Antibody substitutions against a bacterial metallopeptidase family protein

This site on a bacterial metallopeptidase family protein poses a mixed chemical problem: flexible, positively charged lysines lie beside nonpolar side chains from helices and loops. A binder has to cover the nonpolar surface without leaving charges stripped of water and unpaired. Every structure and change in binding described here is computed, not measured.

Target sequence: MDMVIFESLIEDAIERIPKKFKKILEKENIKLLAREKTPDAIHDKFKNSIVFGVFIGVPHNKRSIFNIQSEPTRIELYKESFEQVFKKEEEIETQIVKTVIHEIGHYFGFSEEELRHYRV

Starting antibody Fv: VH: QVQLVQSGAEVKKPGASVKVSCKASGYTNEYDILNWMRQAPGQGLEWMGWILIGFGPTTYADKFQGRVTFTLDTSISTAYMELSRLRSDDTAVYYCARFVEDEEKNASYLIWGQGTLVTVSS VL: DVVMTQSPLSLPVTLGQPASISCRSSQSLLDSSGEDWLHWYLQKPGQSPQLLIYENSNRFSGVPDRFSGSGSGTDFTLKISRVEAEDVGVYYCMQTLQDPLTFGQGTKLEIK

Numbering is sequential along each chain. Binder residues carry VH or VL, and unprefixed residues belong to the target. Each candidate makes one substitution in the current lead, initially the starting Fv, and is compared with it.

With VH Glu30Trp in CDR-H1, the binder is predicted to hold the target less avidly. The glutamate forms a salt bridge with Arg16, which tryptophan cannot replace. The variant cannot be placed reliably on the target, so blaming the missing charge is only an inference.

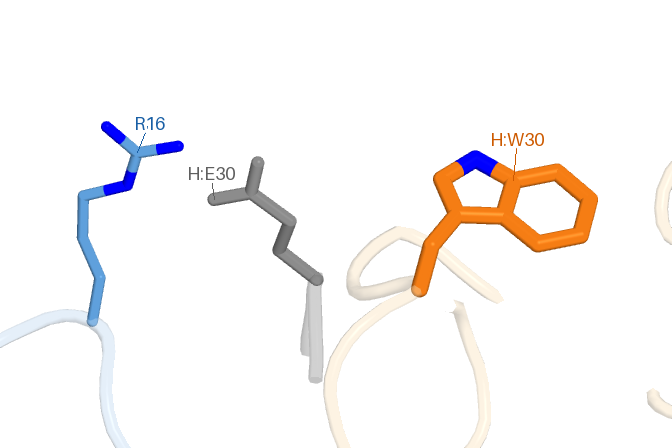
VH Glu30Trp near Arg16, with the variant laid onto the earlier pose, the old side chain gray, the new one orange and the target residue blue. In every panel, a dashed line is a polar contact in that particular model; a bond that most other predictions lack is treated as absent in the text.

The CDR-H3 substitution VH Phe99Glu strengthens predicted binding and enters the current lead. Phenylalanine rests against Lys20, whereas glutamate only grazes it. Meanwhile VH Trp50 gains packing with Lys20, and VL Glu35 forms a salt bridge with Lys19. An acid plausibly suits these positive surroundings better than a nonpolar ring.

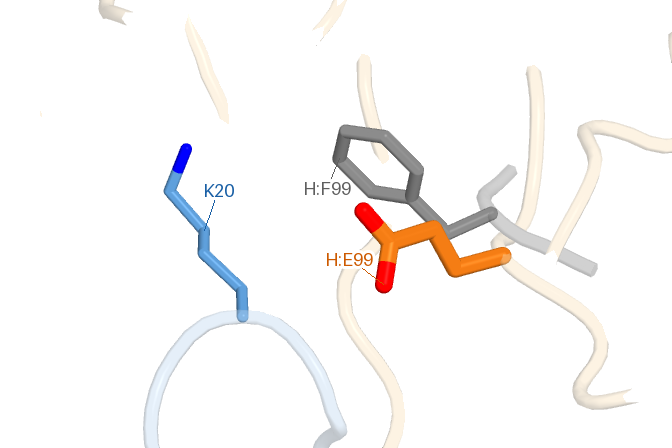
VH Phe99Glu beside target Lys20.

The VH Glu30Gln variant is expected to bind the target worse. The salt bridge to Arg16 becomes a hydrogen bond, and VH Tyr31 loses contact with Ile101, although VL Asp31 gains packing with Lys23. Glutamine is close to glutamate in shape, which suggests that the charge itself matters.

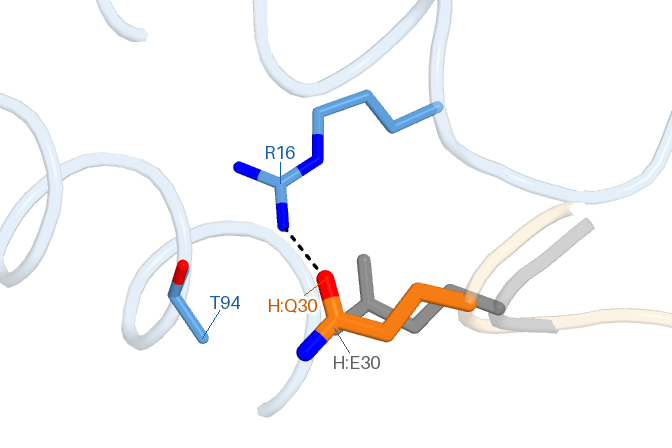
VH Glu30Gln with target Arg16 and Thr94.

All told, the VL Asp99Tyr variant is predicted to bind about as well as the current lead. This CDR-L3 residue trades its salt bridge with Lys20 for packing. That lysine gains contacts with VL Trp37 and VL Thr96 but loses VH Trp50, and polar links to Lys22 and Glu26 disappear. Gains and losses may cancel, and the aspartate stays.

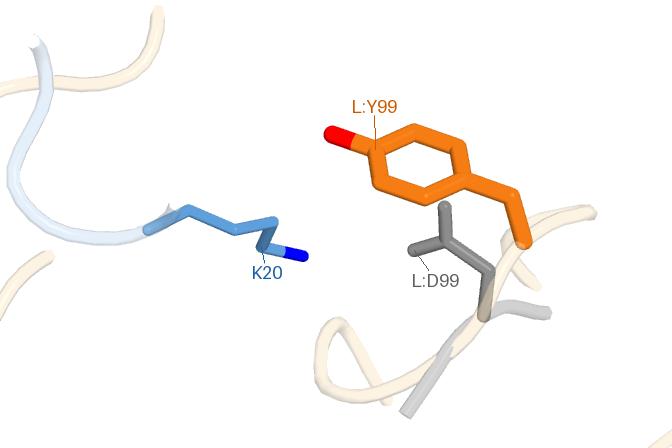
VL Asp99Tyr beside target Lys20.

With VH Tyr31Asn in CDR-H1, the binder is expected to grip the target less firmly. Tyrosine lies against Val97 and Ile101, a nonpolar patch on a helix. Small, polar asparagine would probably cover this poorly, but there is no dependable pose to confirm it.

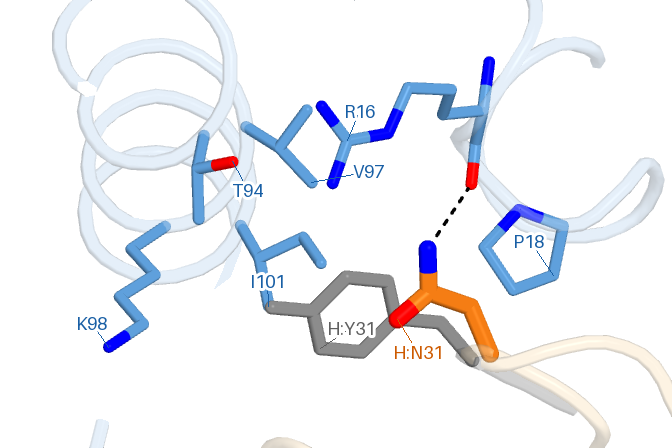
VH Tyr31Asn with target residues including Pro18, Val97 and Ile101.

At the same position, VH Tyr31Phe leaves computed binding roughly as is and is not adopted. The ring keeps Val97 and exchanges Ile101 for Pro18, Thr94 and Lys98, while VL Ser32 loses a hydrogen bond to Glu26. The aromatic ring seems to matter more than its hydroxyl.

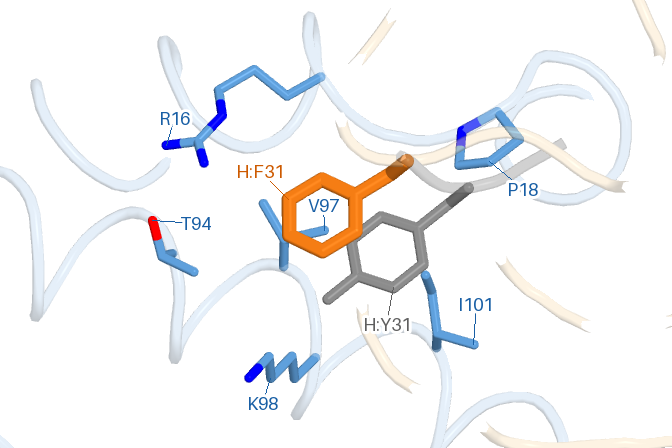
VH Tyr31Phe with target residues including Pro18, Thr94, Val97 and Lys98.

The VL Leu97Trp variant is predicted to bind far better and becomes the current lead. Leucine at this CDR-L3 position has no lasting contact with the target, whereas tryptophan lies against Lys27 and makes a backbone hydrogen bond with it. The broad indole probably offers a good surface for the lysine's hydrocarbon stem. Elsewhere, VL Trp37 also reaches Lys27, VH Trp50 meets Phe110, and VL Glu55 pairs with Lys23. These gains apparently outweigh lost VH contacts with Pro18, Lys19 and Phe21.

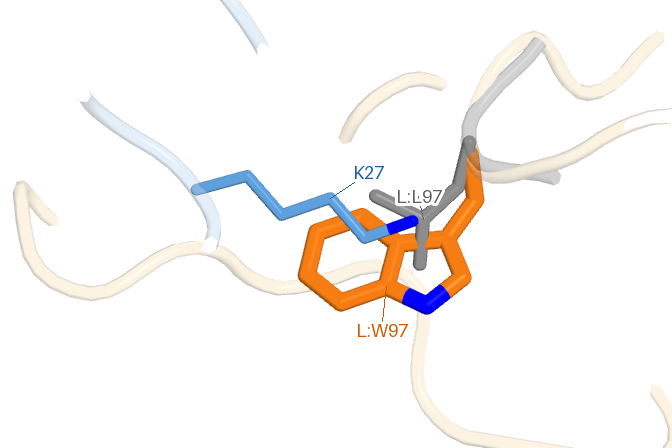
VL Leu97Trp at target Lys27, with the old binder laid onto the new pose.

On balance, the VL Asp99Val variant shows little difference in modelled binding and is set aside. The Lys20 salt bridge gives way to nonpolar contact with Phe108, and the binder shifts. New VH contacts with Arg16, Lys19 and Phe108 may offset those lost at Ile101, Lys22 and Lys27.

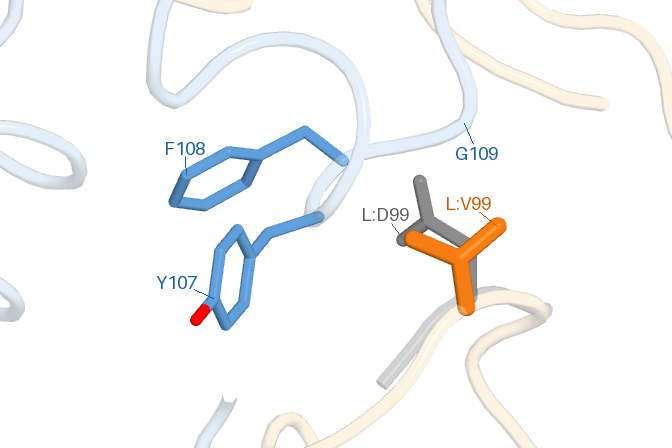
VL Asp99Val near target Tyr107, Phe108 and Gly109, with the old binder laid onto the new pose.

With VH Phe55Tyr in CDR-H2, the binder is predicted to bind far less avidly. Phenylalanine nestles against Lys98, Ile101 and Val120, and tyrosine keeps only the last two. That loss alone hardly explains so large a drop. The added hydroxyl may be costly to bury in a snug, largely nonpolar spot.

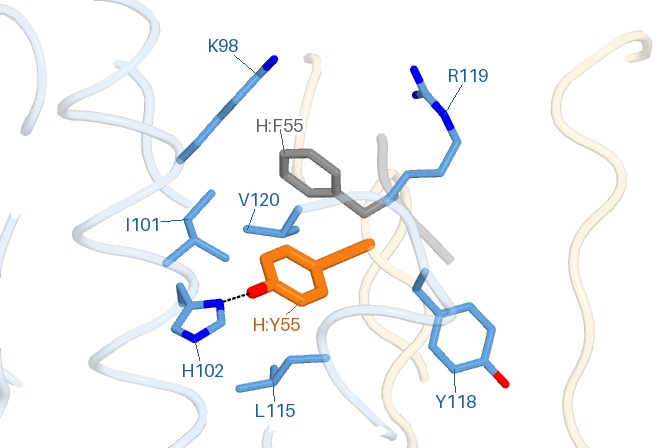
VH Phe55Tyr among target residues including Lys98, Ile101 and Val120.

The CDR-H1 substitution VH Asp32Met weakens predicted binding. Aspartate lightly brushes Pro18 and Lys19, and methionine brushes only Pro18. VH Trp50 loses Phe110, although other VH residues gain contacts with Phe21 and Lys19. The contacts give no clear explanation, but removing an acid near Lys19 may contribute.

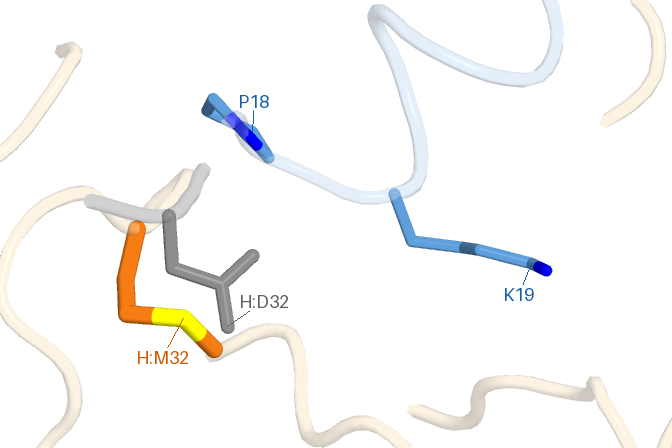
VH Asp32Met beside target Pro18 and Lys19.

The VH Leu52Tyr variant, altered in CDR-H2, is expected to bind far worse. Tyrosine retains leucine's contact with Pro18 and adds a hydrogen bond to the Arg16 backbone. However, the binder moves, breaking the VH Glu30 salt bridge with Arg16 and pulling VH Tyr31 off Pro18 and Val97. The larger side chain seems to fit only at its neighbours' expense.

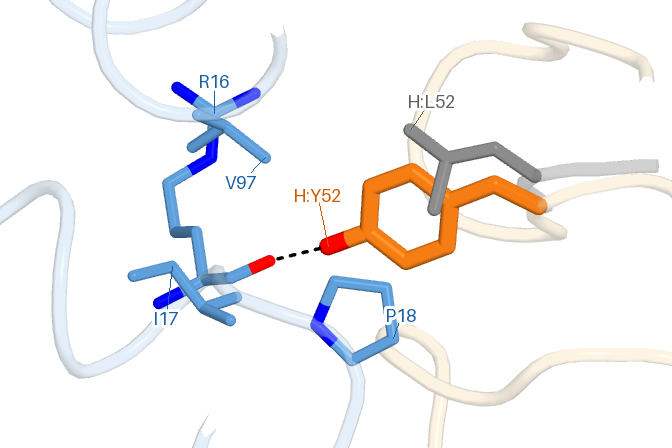
VH Leu52Tyr near target Arg16, Ile17, Pro18 and Val97, with the old binder laid onto the new pose.

All told, the VH Thr58Ala variant is predicted to bind more strongly, and it becomes the current lead. Both side chains at this CDR-H2 position only skim Phe110, but VH Ile33 regains its packing with Pro18. The benefit may be indirect, perhaps because a smaller residue lets the loops settle differently.

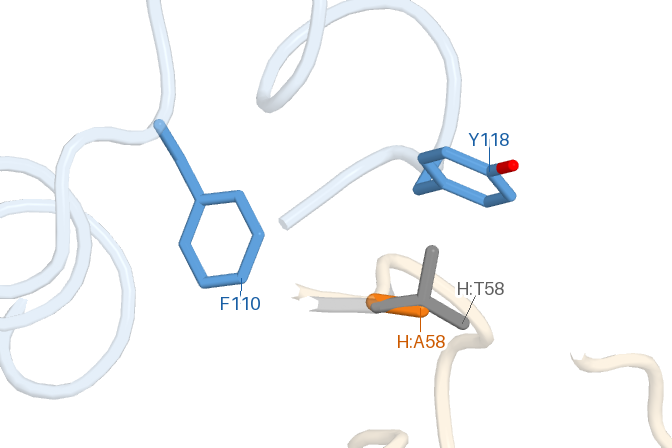
VH Thr58Ala near target Phe110 and Tyr118.

With VL Ser33Ile in CDR-L1, the binder is expected to bind much as before, and serine is retained. Its hydrogen bond to Glu26 is replaced in the variant by a glancing contact. That bond may be worth little because water can satisfy the same groups.

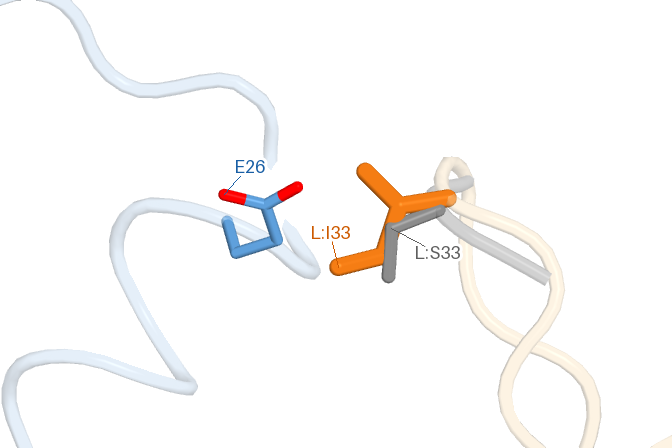
VL Ser33Ile beside target Glu26.

In CDR-H1, VH Tyr31Ala weakens computed binding. Tyrosine in the current lead covers Pro18, Val97 and Ile101, while alanine reaches only Pro18. Hydrogen bonds from VH Glu99 to the Lys20 backbone and from VH Ser108 to Lys23 also disappear, and VL Trp37 trades Lys27 for Lys19. Taken with the asparagine and phenylalanine candidates, this points to a need for a ring that spans the patch.

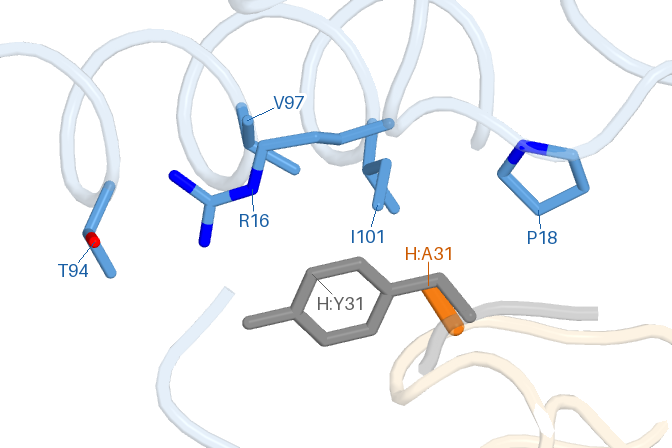
VH Tyr31Ala with target residues including Pro18, Val97 and Ile101.

The VL Trp97Phe variant is predicted to bind worse. Phenylalanine still leans on Lys27, but the backbone hydrogen bond is gone, and VH Ser108 loses its packing with Lys19. An aromatic ring alone appears insufficient here, and tryptophan's size or hydrogen bonding may make the difference.

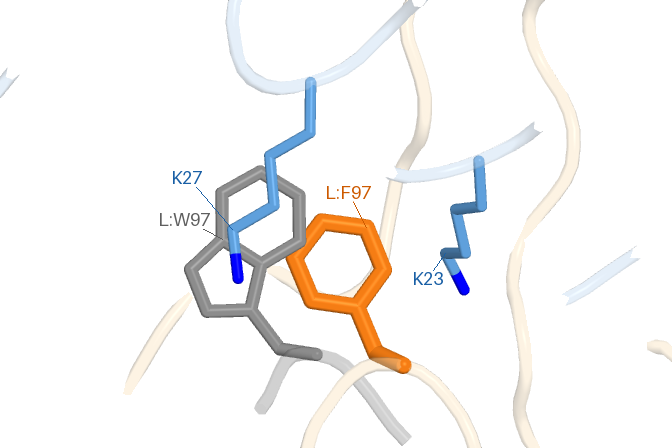
VL Trp97Phe with target Lys23 and Lys27.

The best design overall combines VH Phe99Glu, VL Leu97Trp and VH Thr58Ala. It is predicted to bind far better than the starting Fv, and its interface is modelled with confidence.

Final sequence: VH: QVQLVQSGAEVKKPGASVKVSCKASGYTNEYDILNWMRQAPGQGLEWMGWILIGFGPATYADKFQGRVTFTLDTSISTAYMELSRLRSDDTAVYYCAREVEDEEKNASYLIWGQGTLVTVSS VL: DVVMTQSPLSLPVTLGQPASISCRSSQSLLDSSGEDWLHWYLQKPGQSPQLLIYENSNRFSGVPDRFSGSGSGTDFTLKISRVEAEDVGVYYCMQTWQDPLTFGQGTKLEIK

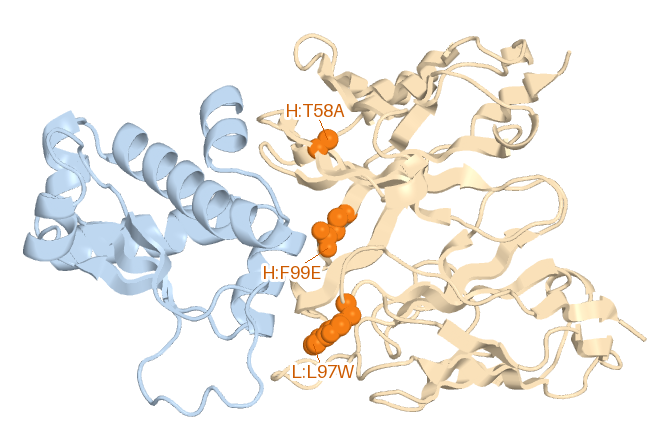
The final complex, with the target pale blue, the binder pale orange and the side chains that differ from the start as orange spheres.

On the nonpolar part of this target, the predictions favor well-fitted hydrophobic side chains: tyrosine or phenylalanine at VH 31 over Pro18 and Val97, and phenylalanine at VH 55 against Lys98, Ile101 and Val120. VH Ile33 and VH Trp50 add packing around Phe21, though neither is varied here. Leucine is preferred to tyrosine at VH 52, and alanine to threonine at VH 58.

Along the basic stretch, they favor tryptophan at VL 97 against Lys27, glutamate at VH 30 for Arg16, and acids at VH 32 and VH 99 near Lys19 and Lys20. VL 33 and VL 99 tolerate the replacements tried, so not every polar contact appears essential. The predictions argue against neutralizing VH 30 or VH 32, shrinking VH 31 or VL 97, adding a hydroxyl at VH 55, and putting a bulky ring at VH 52.